# Side-chain replacements in a minibinder against an Armillaria RlpA-like protein

The target was the RlpA-like protein double-psi beta-barrel domain-containing protein from Armillaria.

Target sequence: MVSLKHYALSVALLSAVMINAFTGPSTFYTPYGFVPGACGVIAESDGVSLSISLYDSSAHCGESIQVQYNGRTITVKVADECTSCAANGIELAADAFQQLDSLNKGIIPVTWNYV

Starting minibinder sequence: DKKRRMLIKKYNQYTSSLIEFRAHLAQLKKDLADTQAKLAASNGDKAEMYRGQIISYKDKIDRTQRLIKSAITLIQETGAKIAQ

All structures and binding effects described here were predicted by computation, and none was measured.

## 1. Asp59Asn

Under Asp59Asn, the binder's predicted affinity rose. Asp59, on its second helix, had hydrogen-bonded to target Thr27 and Ser84 but lay near the negatively charged target Glu91. Asparagine kept both bonds and added close contact with Ser84. The gain probably came from removing charge repulsion while preserving size and polarity. This variant became the working design.

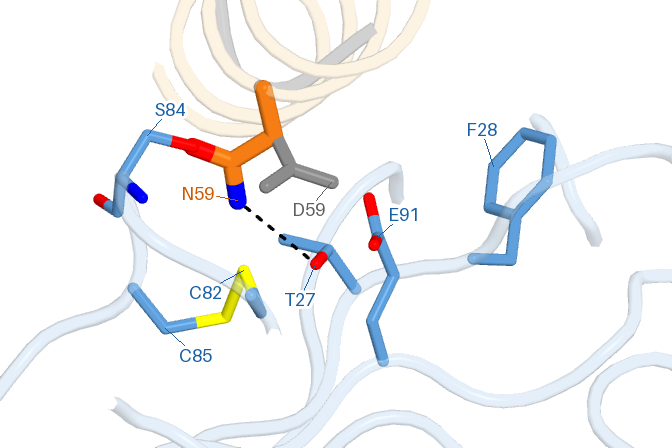
Binder Asp59Asn near target Thr27, Ser84 and Glu91, with the old side chain gray, the new one orange and target residues blue. The close-ups each come from a single predicted structure, whose polar contacts are dashed; a bond that most other predictions lack is treated as absent in the text.

## 2. Asn59Tyr + Lys60Phe

Introduced together, Asn59Tyr + Lys60Phe severely compromised the predicted affinity. Binder Asn59 had bonded to target Thr27 and Ser84, and Lys60 had rested against target Phe28. The variant could not be placed reliably on the target. Two adjacent rings may have crowded a site suited to slimmer polar groups, although neither was tested alone. The pair was discarded.

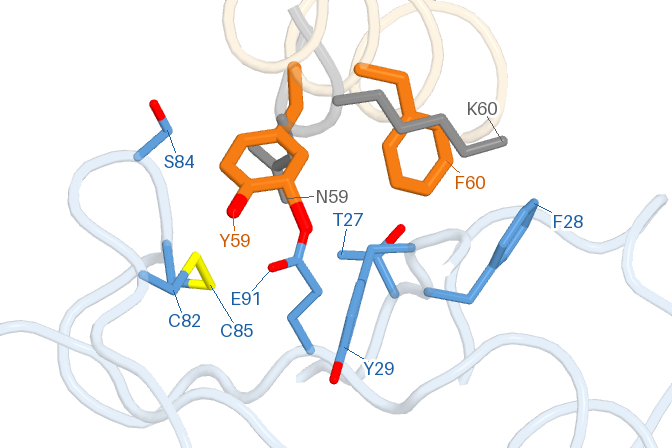
Binder Asn59Tyr + Lys60Phe near target Thr27, Phe28 and Ser84.

## 3. Tyr14Lys + Leu74Gln

With Tyr14Lys + Leu74Gln, the variant was predicted to fall far behind the working design. Binder Tyr14, on the first helix, had only grazed target Phe34 and Val35, while Leu74 lay against Val35. No dependable binding arrangement emerged. Both replacements reduced nonpolar surface beside a hydrophobic target loop, a plausible cause of the loss, and neither was kept.

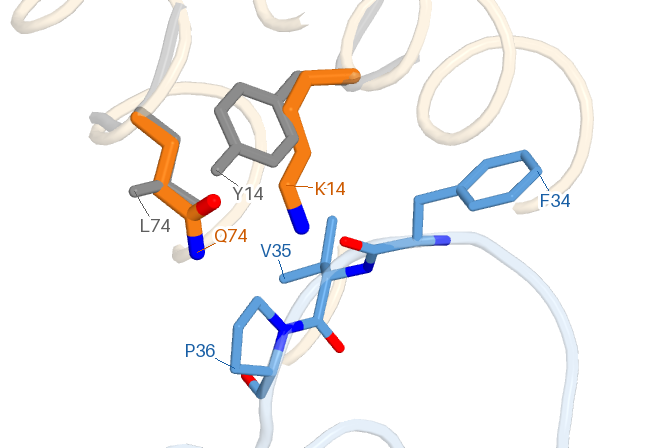
Binder Tyr14Lys + Leu74Gln laid onto the earlier pose, near target Phe34, Val35 and Pro36.

## 4. Phe21Tyr + Lys60Arg

Grafting Phe21Tyr + Lys60Arg onto the working design improved its predicted grip. Binder Tyr21 retained phenylalanine's contacts with target Tyr32, Gly33 and Val35, and added hydrogen bonds to the backbone of Tyr32 and Val35. Arg60 reached target Tyr29 as well as Phe28. Elsewhere, binder Tyr14 settled against target Phe34, and binder Arg63 lost its salt bridge to target Glu91. Either the added hydroxyl or the longer arginine could have helped, and both were carried forward.

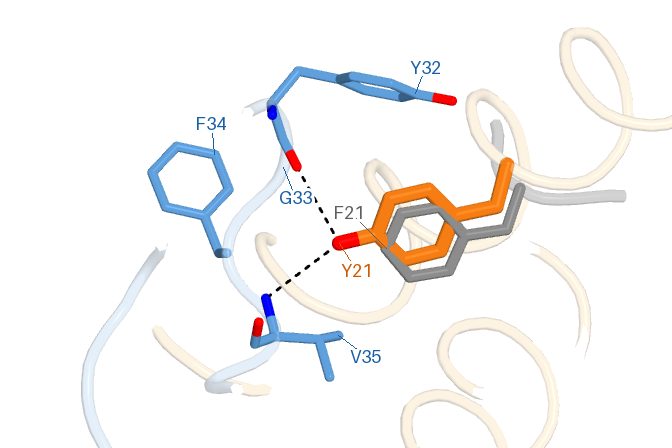
Binder Phe21Tyr beside target Tyr32, Gly33, Phe34 and Val35.

## 5. Ser56Thr + Arg66Met

In the computational screen, Ser56Thr + Arg66Met was predicted to weaken binding greatly. Binder Ser56 had sat against target Gly106, and Arg66 had hydrogen-bonded to target Thr83 and the Glu81 backbone. The modelled complex was too uncertain to read new contacts. Methionine cannot donate those bonds, and branched threonine may fit poorly in a tight space, but the effects were not separated. The working design stood.

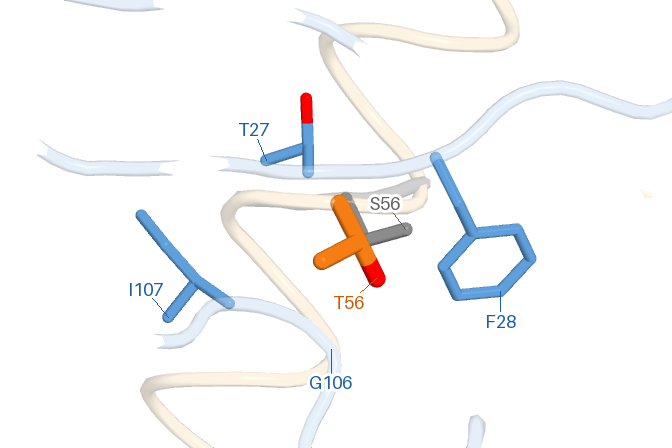
Binder Ser56Thr laid onto the earlier pose, near target Thr27, Phe28, Gly106 and Ile107.

## 6. Glu20Tyr + Arg66Ser

Under Glu20Tyr + Arg66Ser, the computed affinity declined. Binder Tyr20 touched target Tyr32, as glutamate had, but the short Ser66 held no lasting contact, forfeiting the bonds to target Glu81 and Thr83. Binder His24 also lost its hold on target Tyr32, although Arg63 regained its salt bridge to target Glu91. Lost hydrogen bonds in both helices may explain the decline. The variant was set aside.

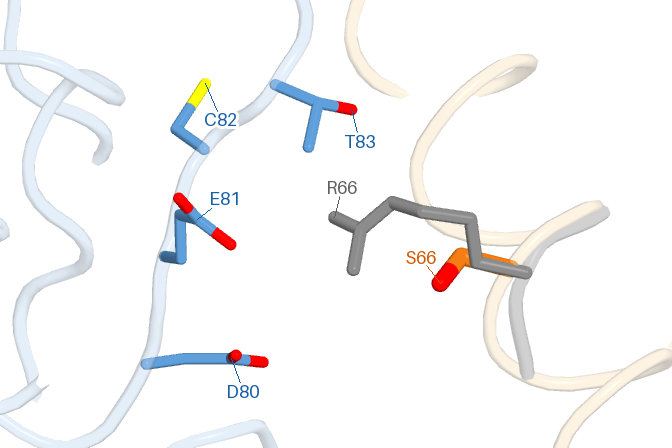
Binder Arg66Ser near target Asp80, Glu81, Cys82 and Thr83.

## 7. Gln13Asn + Ser56Lys

Once introduced, Gln13Asn + Ser56Lys left the predicted affinity much poorer. Binder Asn13 still met target Phe34, whereas Lys56 contacted target Phe28 in place of Gly106. Binder Gln53 lost its bond to the target Asn104 backbone, and Leu74 left target Val35; the return of the salt bridge from binder Arg63 to target Glu91 did not compensate. As with threonine, a larger residue at 56 may have been hard to accommodate, though it was again not isolated. Neither replacement was retained.

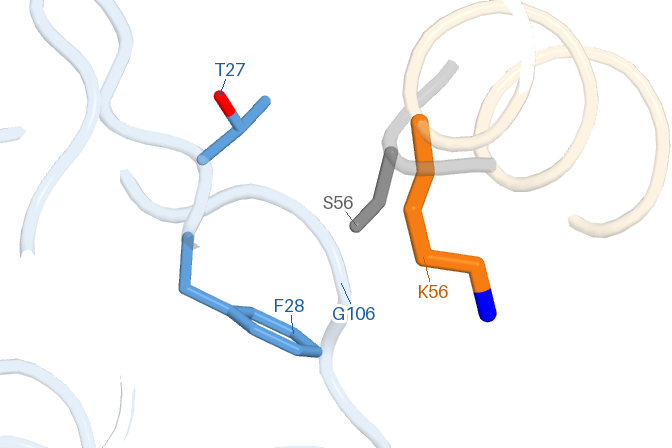
Binder Ser56Lys near target Thr27, Phe28 and Gly106.

## 8. Arg66Asn

With Arg66Asn alone, the working design was predicted to remain by far the better binder. Asn66 kept none of arginine's contacts with target Glu81 and Thr83, and the binder shifted. Binder His24 and Ile55 found new partners, but Gln13, Tyr14 and Ser17 all lost target Phe34. Arginine's long reach therefore appeared to help position the whole binder, and it was kept.

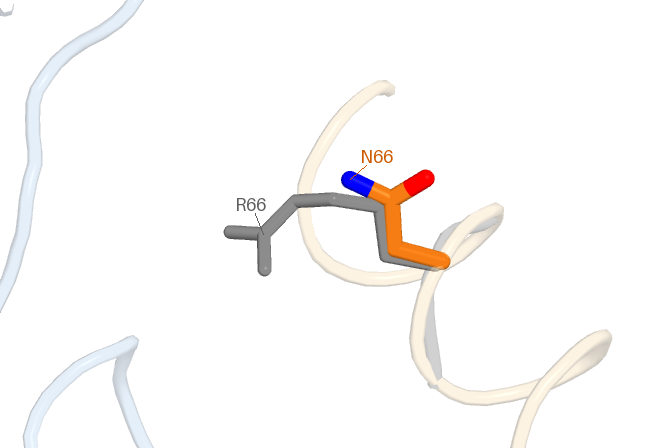
Binder Arg66Asn, with the old binder laid onto the new pose and no target residue close enough to be drawn.

## 9. His24Tyr + Arg60Gln

Grafting on His24Tyr + Arg60Gln tightened the predicted grip. Binder His24 had bonded to target Tyr32; Tyr24 instead lay against target Thr30 and Pro31. Gln60 preserved the contacts with target Phe28 and Tyr29, suggesting that these needed no positive charge. Binder Glu20 and Tyr21 moved their packing from target Tyr32 to Pro31, and Arg63 exchanged its salt bridge with target Asp80 for a bond to the Pro31 backbone. Aromatic rings pack well against proline, so this rearrangement may underlie the gain, though credit belonged to the pair. It became the working design.

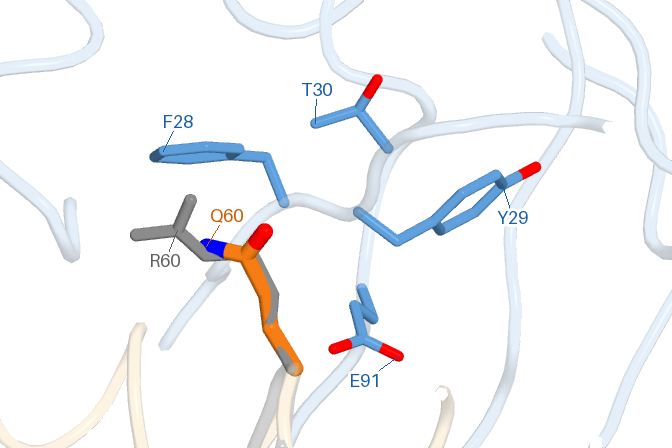
Binder Arg60Gln near target Phe28, Tyr29, Thr30 and Glu91.

## 10. Tyr21Leu + Met49Gln

In the screen, Tyr21Leu + Met49Gln was predicted to weaken binding. Binder Leu21 touched only target Tyr32, giving up tyrosine's backbone bond and its contacts with Pro31, Gly33 and Val35. Binder Glu20 and Tyr24 also left target Pro31. Gln49 met target Asn104 more fully than methionine had, but losing the ring and hydroxyl at 21 probably mattered more. The pair was dropped.

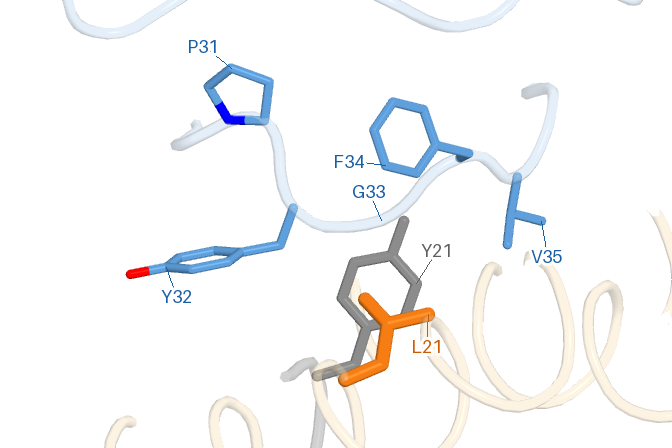
Binder Tyr21Leu beside the target loop from Pro31 to Val35.

## 11. Tyr14Lys + Glu20Arg

Under Tyr14Lys + Glu20Arg, predicted affinity fell steeply. Binder Tyr14 and Glu20 had contacted target Phe34 and Pro31, respectively, and the variant found no trustworthy pose. Both variants containing Lys14 behaved this way, hinting that a charge was unwelcome beside Phe34, although each carried a second replacement. The working design was unchanged.

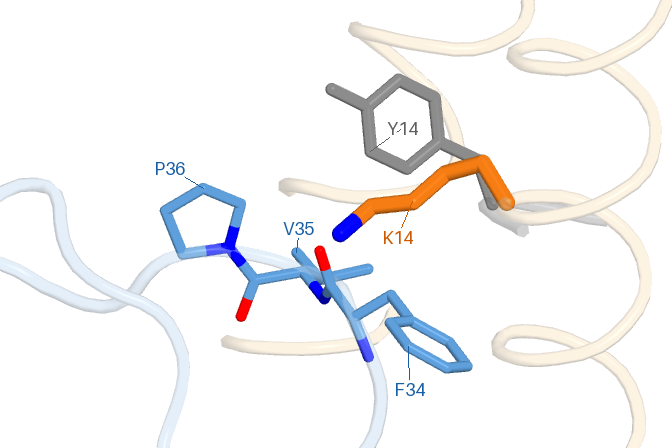
Binder Tyr14Lys laid onto the earlier pose, near target Phe34, Val35 and Pro36.

## 12. Tyr21Trp

Introduced alone, Tyr21Trp gave a greatly reduced predicted affinity. Binder Trp21 still covered target Pro31, Gly33 and Val35, but lacked the bond to the Tyr32 backbone. This suggested that tyrosine's hydroxyl mattered, although the contacts did not fully explain so large a loss. Tyr21 was retained.

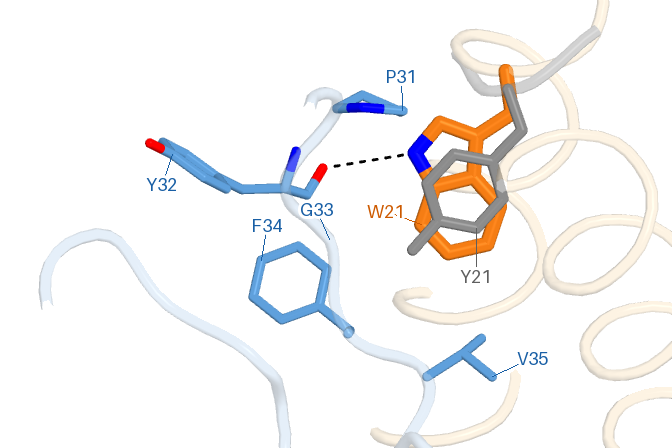
Binder Tyr21Trp beside target Pro31, Tyr32, Gly33 and Val35.

## 13. Arg63Ala

With Arg63Ala, the variant was predicted to bind less well than the working design. Binder Arg63 had lain against target Tyr29 and bonded to the Pro31 backbone, whereas alanine merely brushed target Glu91. Binder Glu20 lost target Pro31, while Arg66 gained a salt bridge to target Asp80. Alanine was presumably too short to fill this site, and arginine stayed.

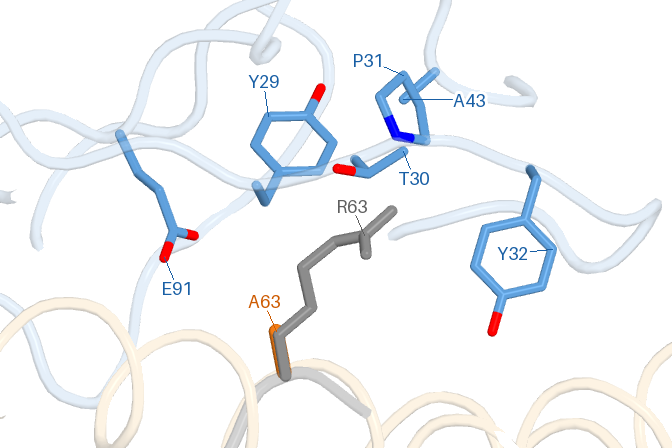
Binder Arg63Ala near target Tyr29, Pro31 and Glu91.

## 14. Asn59Gly + Arg66Asn

Grafting on Asn59Gly + Arg66Asn greatly loosened the predicted grip. Binder Gly59 surrendered the bonds to target Thr27 and Ser84, and glycine also tends to destabilize helices. Asn66 reached target Thr83 this time, but not the Glu81 backbone. Binder Tyr24 and Gln60 gained bonds to target Thr30 without rescuing the variant. Since Arg66Asn alone had been very damaging in an earlier design, glycine's share was unclear. Both were discarded.

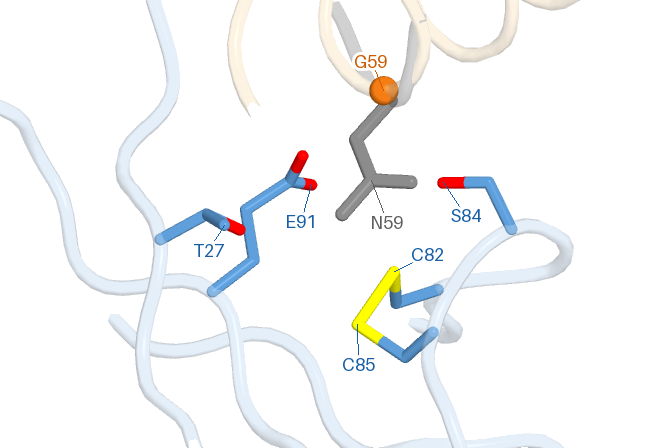
Binder Asn59Gly near target Thr27, Ser84 and Glu91.

## 15. Gln13Tyr + Asp62Ser

In the screen, Gln13Tyr + Asp62Ser was predicted to reduce binding. Binder Tyr13 kept the contact with target Phe34, but neighbouring Tyr14 lost it. Ser62 only skimmed target Thr83 and Ser84, where aspartate had bonded to the first and rested against the second. Binder Arg66 also lost its Thr83 bond, while gaining a salt bridge to target Asp80. A weakened network around Thr83 was one plausible cause. The variant was not adopted.

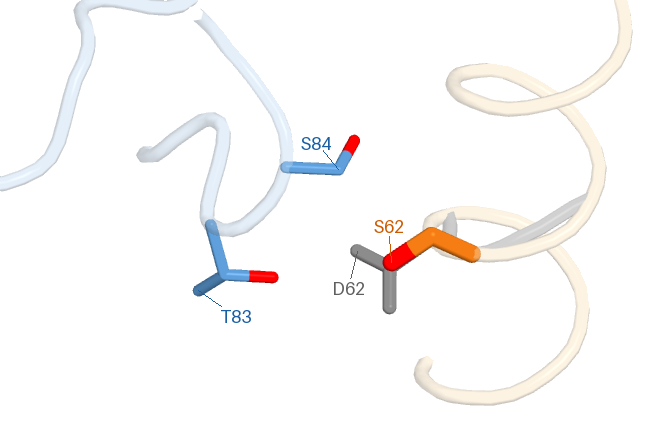
Binder Asp62Ser beside target Thr83 and Ser84.

## 16. Lys58Phe + Leu67Gln

Under Lys58Phe + Leu67Gln, the computed affinity decreased. Binder Lys58 had scarcely reached target Ser84, and Phe58 made no stable contact. Leu67 had nestled against target Val35, which polar Gln67 only grazed. Binder Glu20 and Tyr21 slid from target Pro31 back towards Tyr32, and Tyr24 lost target Thr30. Reduced hydrophobic cover for Val35 was the likelier, though unisolated, cause. The working design was kept.

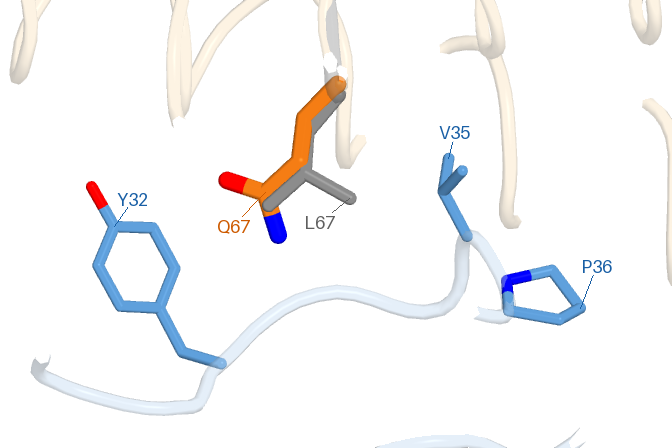
Binder Leu67Gln near target Tyr32, Val35 and Pro36.

## The final design and the target's preferences

Variant 9 was the best overall. It differed from the start by Phe21Tyr + His24Tyr + Asp59Asn + Lys60Gln and was predicted to bind far better, with a confidently modelled interface.

Final minibinder sequence: DKKRRMLIKKYNQYTSSLIEYRAYLAQLKKDLADTQAKLAASNGDKAEMYRGQIISYKNQIDRTQRLIKSAITLIQETGAKIAQ

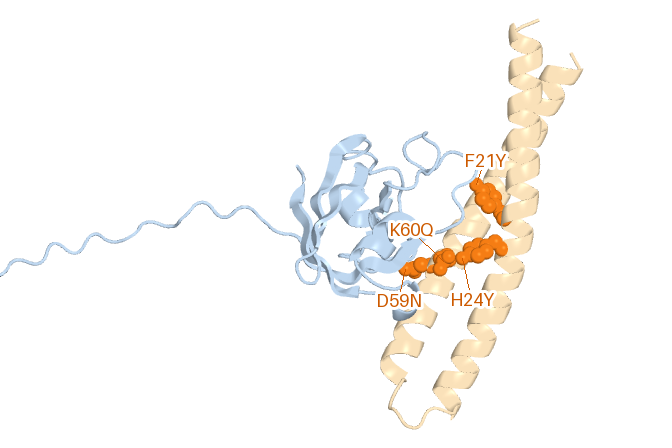
The final complex, with the target pale blue, the binder pale orange and the side chains that differ from the start as orange spheres.

Along the target loop from Thr30 to Val35, the predictions favored aromatic and nonpolar binder side chains. Tyr21 combined ring packing with a backbone hydrogen bond, and tryptophan was a poor substitute. Evidence from paired replacements also supported Tyr24 against target Pro31, Tyr14 against Phe34 and Leu67 against Val35.

On the binder's second helix, they favored polar groups of suitable length: neutral Asn59 for target Thr27 and Ser84, Arg63 for Tyr29 and the Pro31 backbone, and above all Arg66 for Thr83 and the Glu81 backbone. Less directly, they supported a small Ser56 against target Gly106, Gln60 across Phe28 and Tyr29, and Asp62 at Thr83.

The clearest things to avoid were a negative charge at binder position 59, enlarging Tyr21 and shortening either arginine. Variants with extra bulk at 56 or 59, lysine at 14, or glutamine at 67 or 74 were also predicted to bind less well, though always alongside another replacement.